# Fitting a nanobody to a diguanylate cyclase

The site on this diguanylate cyclase, from an unclassified Pseudoalteromonas, mixes exposed aromatic and aliphatic side chains with charges of both signs. A binder must cover the greasy surfaces without stranding the charges away from water or a partner. All structures and binding outcomes here are computed predictions, and none comes from an experiment.

Target sequence: MLMLDVDHFKSVNDRAGHAIGDKVLIAIASTLNNCVRETDSVCRLGGEEFAVILPNIDKDGAEVTAEKIRTAIERTDIPEYTDIYGQVTTSIGIAKAEENETIDTVLTNADKALYLAKESGRNKSVLFIPQDS

Starting nanobody: QVQLVESGGGLVQAGGSLRLSCAASGSTSSIRGVGWYRQAPGKQRDFLAVIFSDGYTGYADSVKGRFTISRDNAKNTAYLQMNSLKVEDTAVYYCAARDYSRRNYKYWGQGTQVTVSS

A model of the two together, with the target as the first chain:
Amino acid sequence: MLMLDVDHFKSVNDRAGHAIGDKVLIAIASTLNNCVRETDSVCRLGGEEFAVILPNIDKDGAEVTAEKIRTAIERTDIPEYTDIYGQVTTSIGIAKAEENETIDTVLTNADKALYLAKESGRNKSVLFIPQDS
Amino acid sequence: QVQLVESGGGLVQAGGSLRLSCAASGSTSSIRGVGWYRQAPGKQRDFLAVIFSDGYTGYADSVKGRFTISRDNAKNTAYLQMNSLKVEDTAVYYCAARDYSRRNYKYWGQGTQVTVSS
């Protein structure tokens, strides 16, 4: 599972207004859908947050897909925005479902990895690494 | 409303250890995580470590193996144990808490000075 947040999206709305901010989100959703396979699922969780479900993938494949998505979003030209204000970037948290883990546990793990991606400088992906109690 | 108070800073010789405390008060039940940051003169504020409400921890690469974050839920206090201190660790150290109920809102402490002498 990948959990994505648009970097500095409040600044996007503050600079360009909500109408252009909505266009930014539409362009990001389109880019996400173009980066994934038919068997993958792209979900908008709300505001500037997205999730991508990658069935039957190992951690290496998930990291490759996350970097493909991050790079594709950074390269996306967004009308009325990118020529004026620069490129939009995302931060990505990656979690692989372990044996018998619930979807809620996987989401929580991806959210922790996303938090670390944002705190470590944004515009990056971070893999959740389980810890012993 | 959450208030954070750092303590435990001071002067320490290189190679020494220091333990910082971050005491939280107020509406602390909504805190998702507590993090430690530092800012050296003329530099940007750097992330060091975070501990989440379920005990999961994360570290910046620059401090892995030397610094340990922990917490005492009964005291609403997070700790940063700093070992093998270097002159480059000299900075003002801040704790910050994220308020889960206020989406991405951060509370900051006032900071505590750590000075590492050679």

Numbering is sequential along each chain, with no antibody scheme. Mutations always belong to the binder, whose variable loops are CDR1, CDR2 and CDR3. Each variant is built on and compared with the incumbent, the best design so far.

## The helical face and its acidic edge

The first variant changes phenylalanine 52 to serine and tyrosine 56 to tryptophan in CDR2, and arginine 98 to histidine in CDR3. Phe52 rests against target Lys112 and Tyr115. Tyr56 meets target Lys112, Phe128 and Gln131 and hydrogen-bonds to the Ile129 backbone, while Arg98 lies along target Tyr115 and pairs with Glu119. By the model, binding becomes much less likely. No reliable pose emerges, perhaps because aromatic packing and charge pairing are disturbed together.

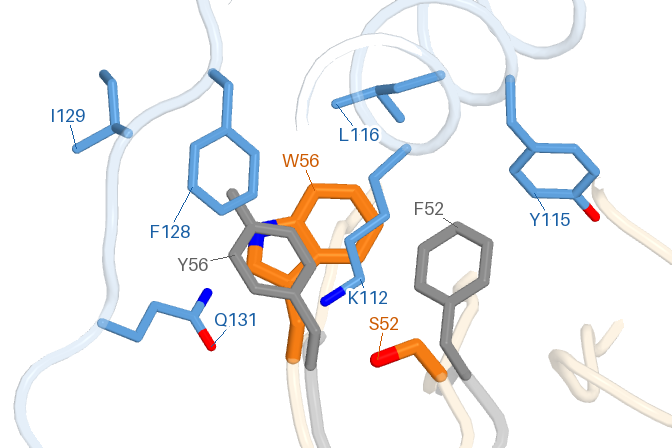
Tyrosine 56 to tryptophan and phenylalanine 52 to serine, with old side chains gray, new ones orange, and target residues, including Lys112, Tyr115 and Phe128, blue. These views use one predicted model apiece and draw its polar contacts as dashes; the discussion ignores those that don't recur across predictions.

Next come aspartate 54 to glutamate in CDR2 and arginine 103 to tyrosine in CDR3. Asp54 forms a salt bridge with target Lys112, and Arg103 grazes target Glu48 and Glu49. The model finds this variant less likely to bind. Glu54 keeps the bridge, while Tyr103 has no lasting contact. Removing a positive charge near acids may cost something, as may lengthening the bridging side chain.

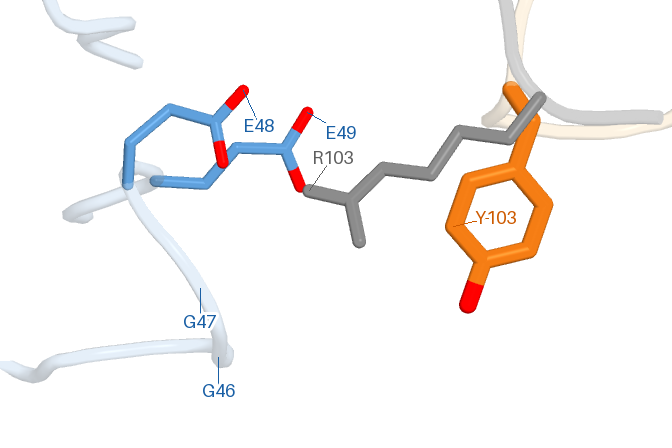
Arginine 103 to tyrosine, with target Glu48 and Glu49.

Glycine 33 to leucine in CDR1 accompanies asparagine 104 to histidine in CDR3. Gly33 has no stable contact, and Asn104 only brushes target Lys118. Predicted binding is more likely, and this variant becomes the incumbent. Leu33 settles against target Tyr115, and His104 hydrogen-bonds to target Glu48. Covering the ring with a nonpolar side chain plausibly helps, but either mutation could be responsible.

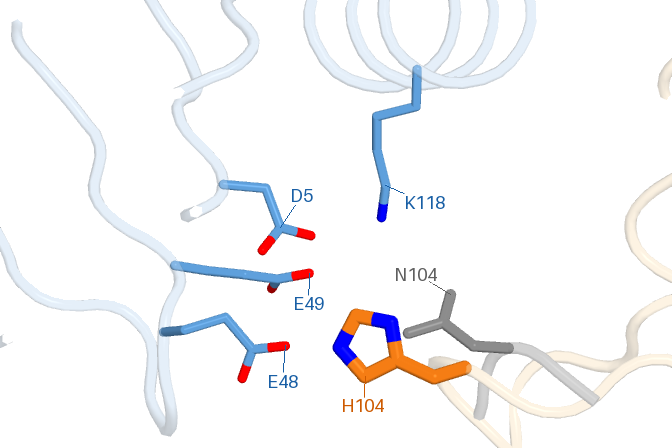
Asparagine 104 to histidine, with target Glu48, Glu49 and Lys118.

## Around target Tyr115 and Asp111

Another variant combines tyrosine 56 to phenylalanine with arginine 98 to glycine. Tyr56 holds the target's Ile129 backbone, whereas Arg98 now just skims target Tyr115. The result is far less likely to bind, by the model. The pose shifts: Phe56 meets target Lys112, Ala113, Leu116 and Phe128 without the backbone bond, and Gly98 has no steady partner. New contacts form elsewhere, but binder Tyr37 and Val50 lose their hold on target Tyr115. The hydroxyl, the arginine or both may keep the binder aligned.

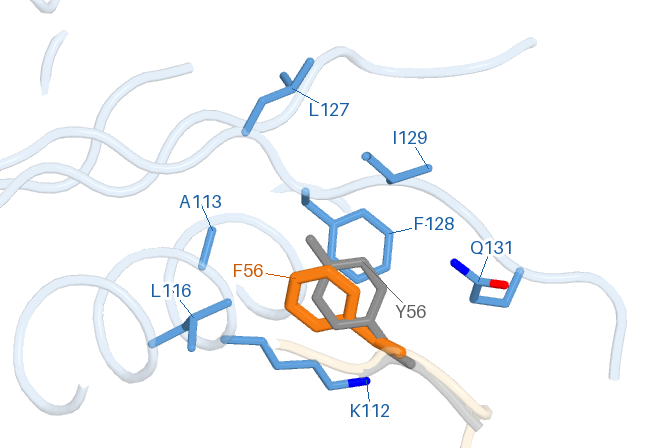
Tyrosine 56 to phenylalanine near target Lys112, Leu116 and Ile129, with the old binder laid onto the new pose.

Serine 30 to glycine and arginine 32 to tyrosine in CDR1 arrive with lysine 106 to serine in CDR3. Ser30 has no regular partner, while Arg32 and Lys106 form salt bridges with target Asp111 and Glu119, respectively. The model rates binding more likely, so all three are carried forward. None of the new residues holds a contact, but binder Arg103 now pairs with target Asp111. The original bridges may simply be dispensable, although the contacts do not fully explain the gain.

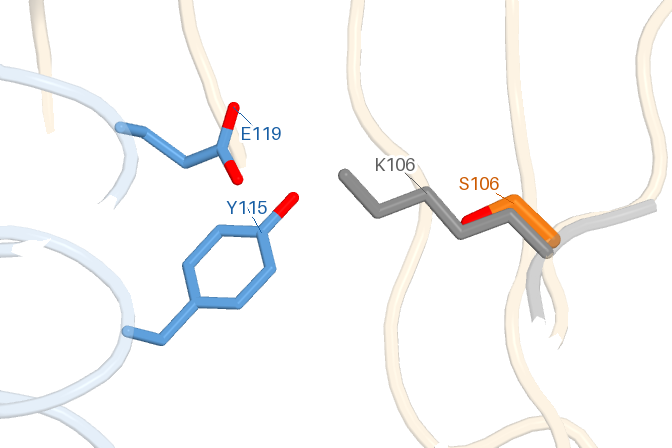
Lysine 106 to serine, with target Tyr115 and Glu119.

Glycine 58 to tyrosine in CDR2 is paired with arginine 98 to lysine. Gly58 lightly touches target Leu116, and Arg98 leans on target Tyr115. The computed likelihood of binding falls sharply. Both replacements contact those same partners and binder His104 engages target Glu48, but binder Phe47 loses target Leu116 and binder Tyr56 loses its packing against target Ile129. The added ring may crowd its neighbours, or lysine may poorly imitate arginine's flat guanidinium group.

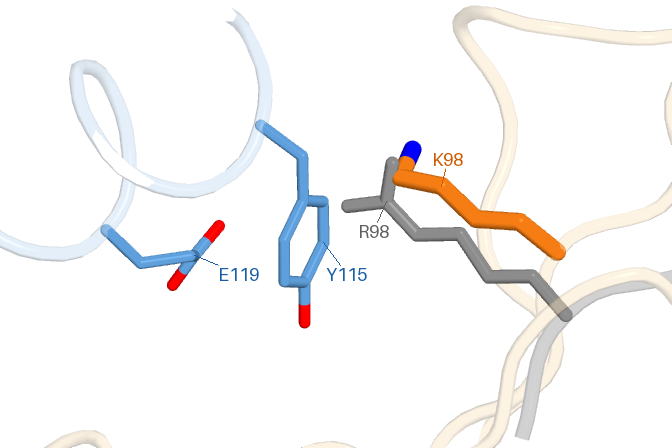
Arginine 98 to lysine, with target Tyr115 and Glu119.

## Between the helix and the target's tail

The following variant takes phenylalanine 52 to aspartate, tyrosine 56 to serine and arginine 98 to isoleucine. Together the originals cover target Lys112, Tyr115 and the tail around Phe128. Binding is predicted to be far less likely, with no dependable pose. Small polar residues probably cannot replace the broad surfaces of the rings.

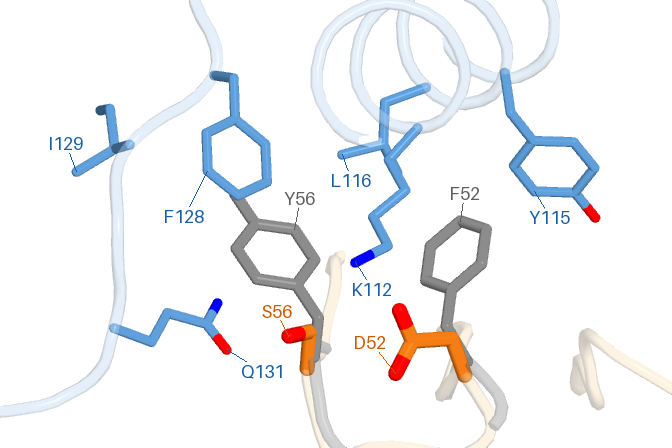
Tyrosine 56 to serine and phenylalanine 52 to aspartate, overlaid on the earlier pose beside target Lys112, Tyr115 and Phe128.

Leucine 33 to glutamine joins glycine 55 to histidine and threonine 57 to histidine, both in CDR2. Leu33 contacts target Tyr115, while Gly55 grazes target Gln131 and the Thr57 backbone hydrogen-bonds to it. This combination is much less likely to bind in the model. Gln33 still reaches the ring and His57 adds a bond to target Gln131, but binder Phe47 and Tyr56 again lose packing against target Leu116 and Ile129, respectively. An exposed hydrogen bond may not repay a looser nonpolar fit.

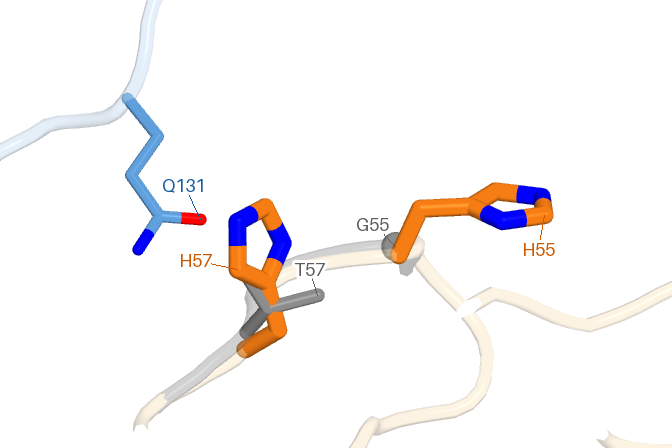
Threonine 57 to histidine and glycine 55 to histidine, with target Gln131.

Phenylalanine 52 to isoleucine and arginine 98 to tyrosine both alter residues lying against target Tyr115. The model judges binding far less likely and cannot place the binder with confidence. Hydrophobicity alone seems insufficient here, and shape or charge probably matters too.

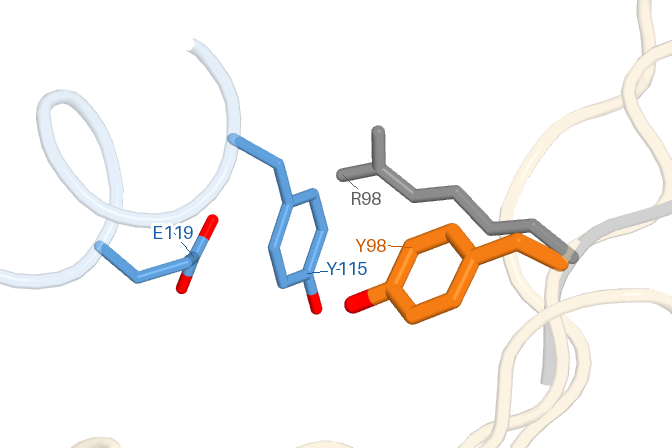
Arginine 98 to tyrosine, overlaid on the earlier pose beside target Tyr115 and Glu119.

Tyrosine 56 to lysine comes with glycine 58 to alanine and arginine 103 to lysine. Tyr56 spans target Lys112 and the tail, Gly58 borders target Leu116, and Arg103 bridges target Glu49 and Asp111. Modelled binding is much less likely, and the pose is uncertain. One plausible cause is trading a ring for a positive charge beside the target's lysine.

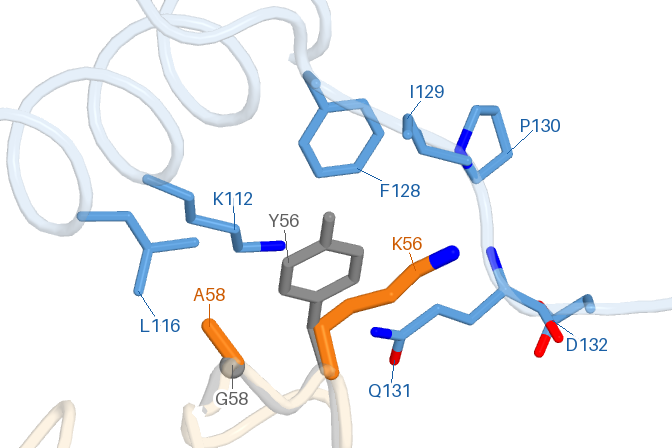
Tyrosine 56 to lysine and glycine 58 to alanine, overlaid on the earlier pose beside target Lys112, Leu116 and Phe128.

## The CDR3 and CDR2 flanks

In CDR3, aspartate 99 to tyrosine is combined with histidine 104 to asparagine. Asp99 lacks a steady contact, and His104 now only brushes target Glu48 and Glu49. This variant is more likely to bind, by the model, and becomes the incumbent. The restored Asn104 hydrogen-bonds to target Lys118, binder Tyr32 bonds to and rests against target Asp111, and binder Phe47 reaches target Tyr115. Tyr99 has no stable partner, so any contribution from it is probably indirect.

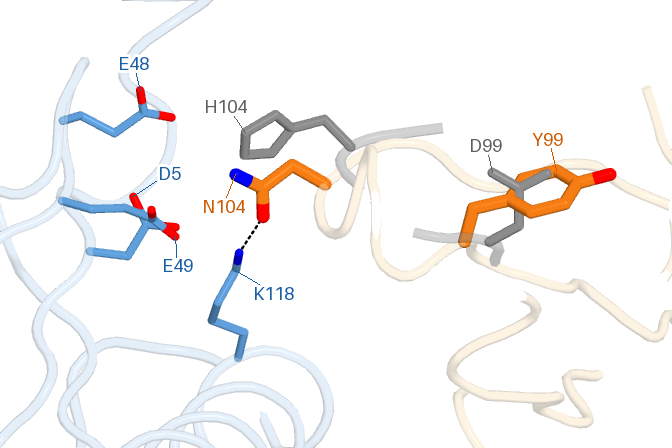
Histidine 104 to asparagine and aspartate 99 to tyrosine, with target Glu48, Glu49 and Lys118.

Next are glycine 35 to alanine in CDR1 and threonine 57 to isoleucine. Gly35 skims target Tyr115, and Thr57 bonds to target Gln131. The predicted likelihood of binding is about the same, and the incumbent stays. Both contacts persist, the latter presumably because it uses the binder's backbone.

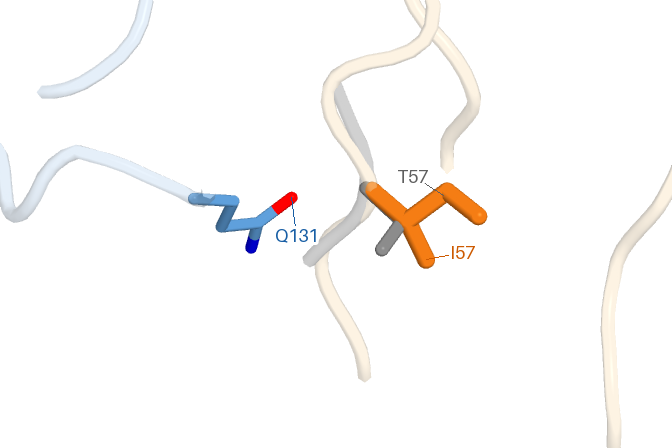
Threonine 57 to isoleucine, with target Gln131.

Within CDR2, valine 50 to serine, aspartate 54 to glycine and tyrosine 56 to glutamate replace partners of target Tyr115, Lys112 and the tail, respectively. By the model, the variant is far less likely to bind. No convincing pose remains, which may reflect the loss of nonpolar cover together with a salt bridge.

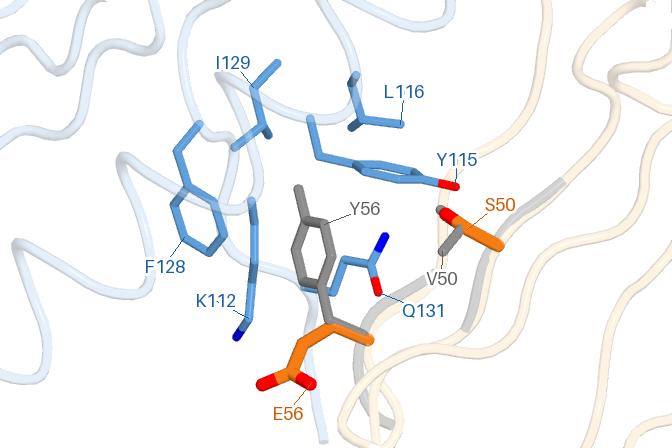
Tyrosine 56 to glutamate and valine 50 to serine, overlaid on the earlier pose beside target Lys112, Tyr115 and Phe128.

Valine 34 to threonine in CDR1 accompanies asparagine 104 to histidine and tyrosine 105 to lysine in CDR3. Only Asn104 has a steady partner, target Lys118. The model finds binding about as likely as before, leaving the incumbent in place. His104 just reaches target Asp5, Glu49 and Lys118, and the other two remain unengaged. The asparagine's hydrogen bond therefore appears optional.

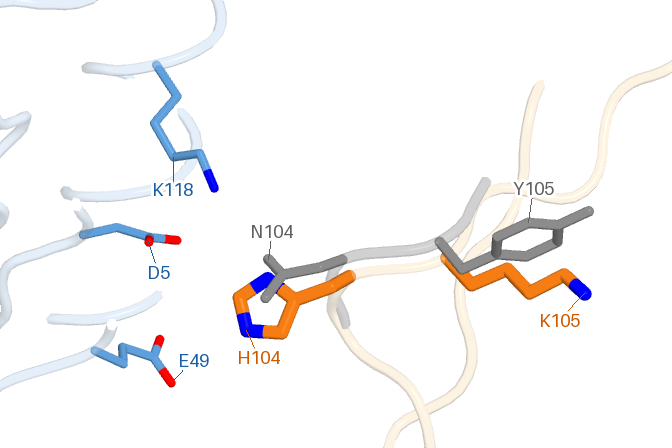
Asparagine 104 to histidine and tyrosine 105 to lysine, with target Asp5, Glu49 and Lys118.

Valine 50 to methionine, tyrosine 56 to glutamine and arginine 103 to asparagine change residues that meet target Tyr115, the tail and Asp111, respectively. Binding is computed to be much less likely. Without a trustworthy pose the cause is unclear, though the lost ring, lost charge and longer side chain at 50 are all candidates.

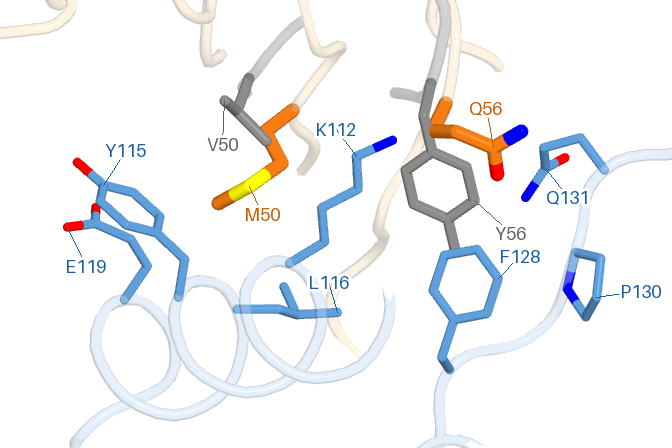
Tyrosine 56 to glutamine and valine 50 to methionine, with target Lys112, Tyr115 and Phe128.

## The interface as a whole

The best design carries serine 30 to glycine, arginine 32 to tyrosine, glycine 33 to leucine, aspartate 99 to tyrosine and lysine 106 to serine. By the model, it is far more likely to bind than the start, and its interface is predicted with confidence.

Final sequence: QVQLVESGGGLVQAGGSLRLSCAASGSTSGIYLVGWYRQAPGKQRDFLAVIFSDGYTGYADSVKGRFTISRDNAKNTAYLQMNSLKVEDTAVYYCAARYYSRRNYSYWGQGTQVTVSS

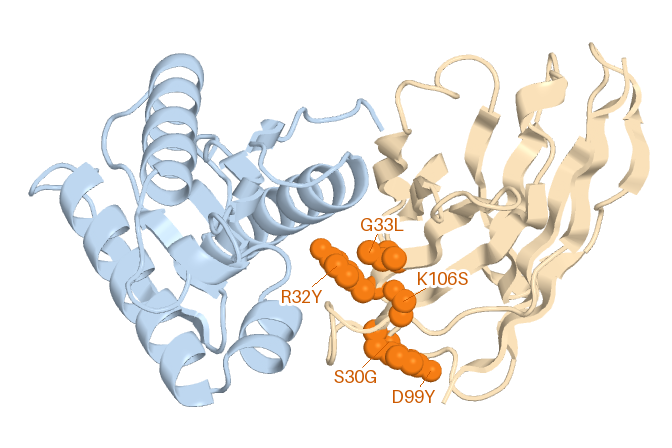
The final complex, with the target pale blue, the binder pale orange and side chains that differ from the start as orange spheres.

The predictions favor surrounding target Tyr115 with aliphatic residues at binder positions 33 and 50, phenylalanine at 52 and arginine at 98, supported by framework Tyr37 and Phe47. They favor tyrosine at 56, offering both a ring and a hydrogen bond to the target's tail. At the edges, they favor aspartate at 54 for target Lys112, and arginine at 103 and tyrosine at 32 for target Asp111. Binder positions 34, 35, 104 and 105 tolerate the replacements tried, and 57 accepts isoleucine.

Since every mutation comes in company, these assignments remain inferences. Still, every variant altering binder Phe52, Tyr56 or Arg98 is predicted to be far less likely to bind. The predictions argue against replacing them and, more tentatively, against adding bulk at 58 or polarity at 33 and 50.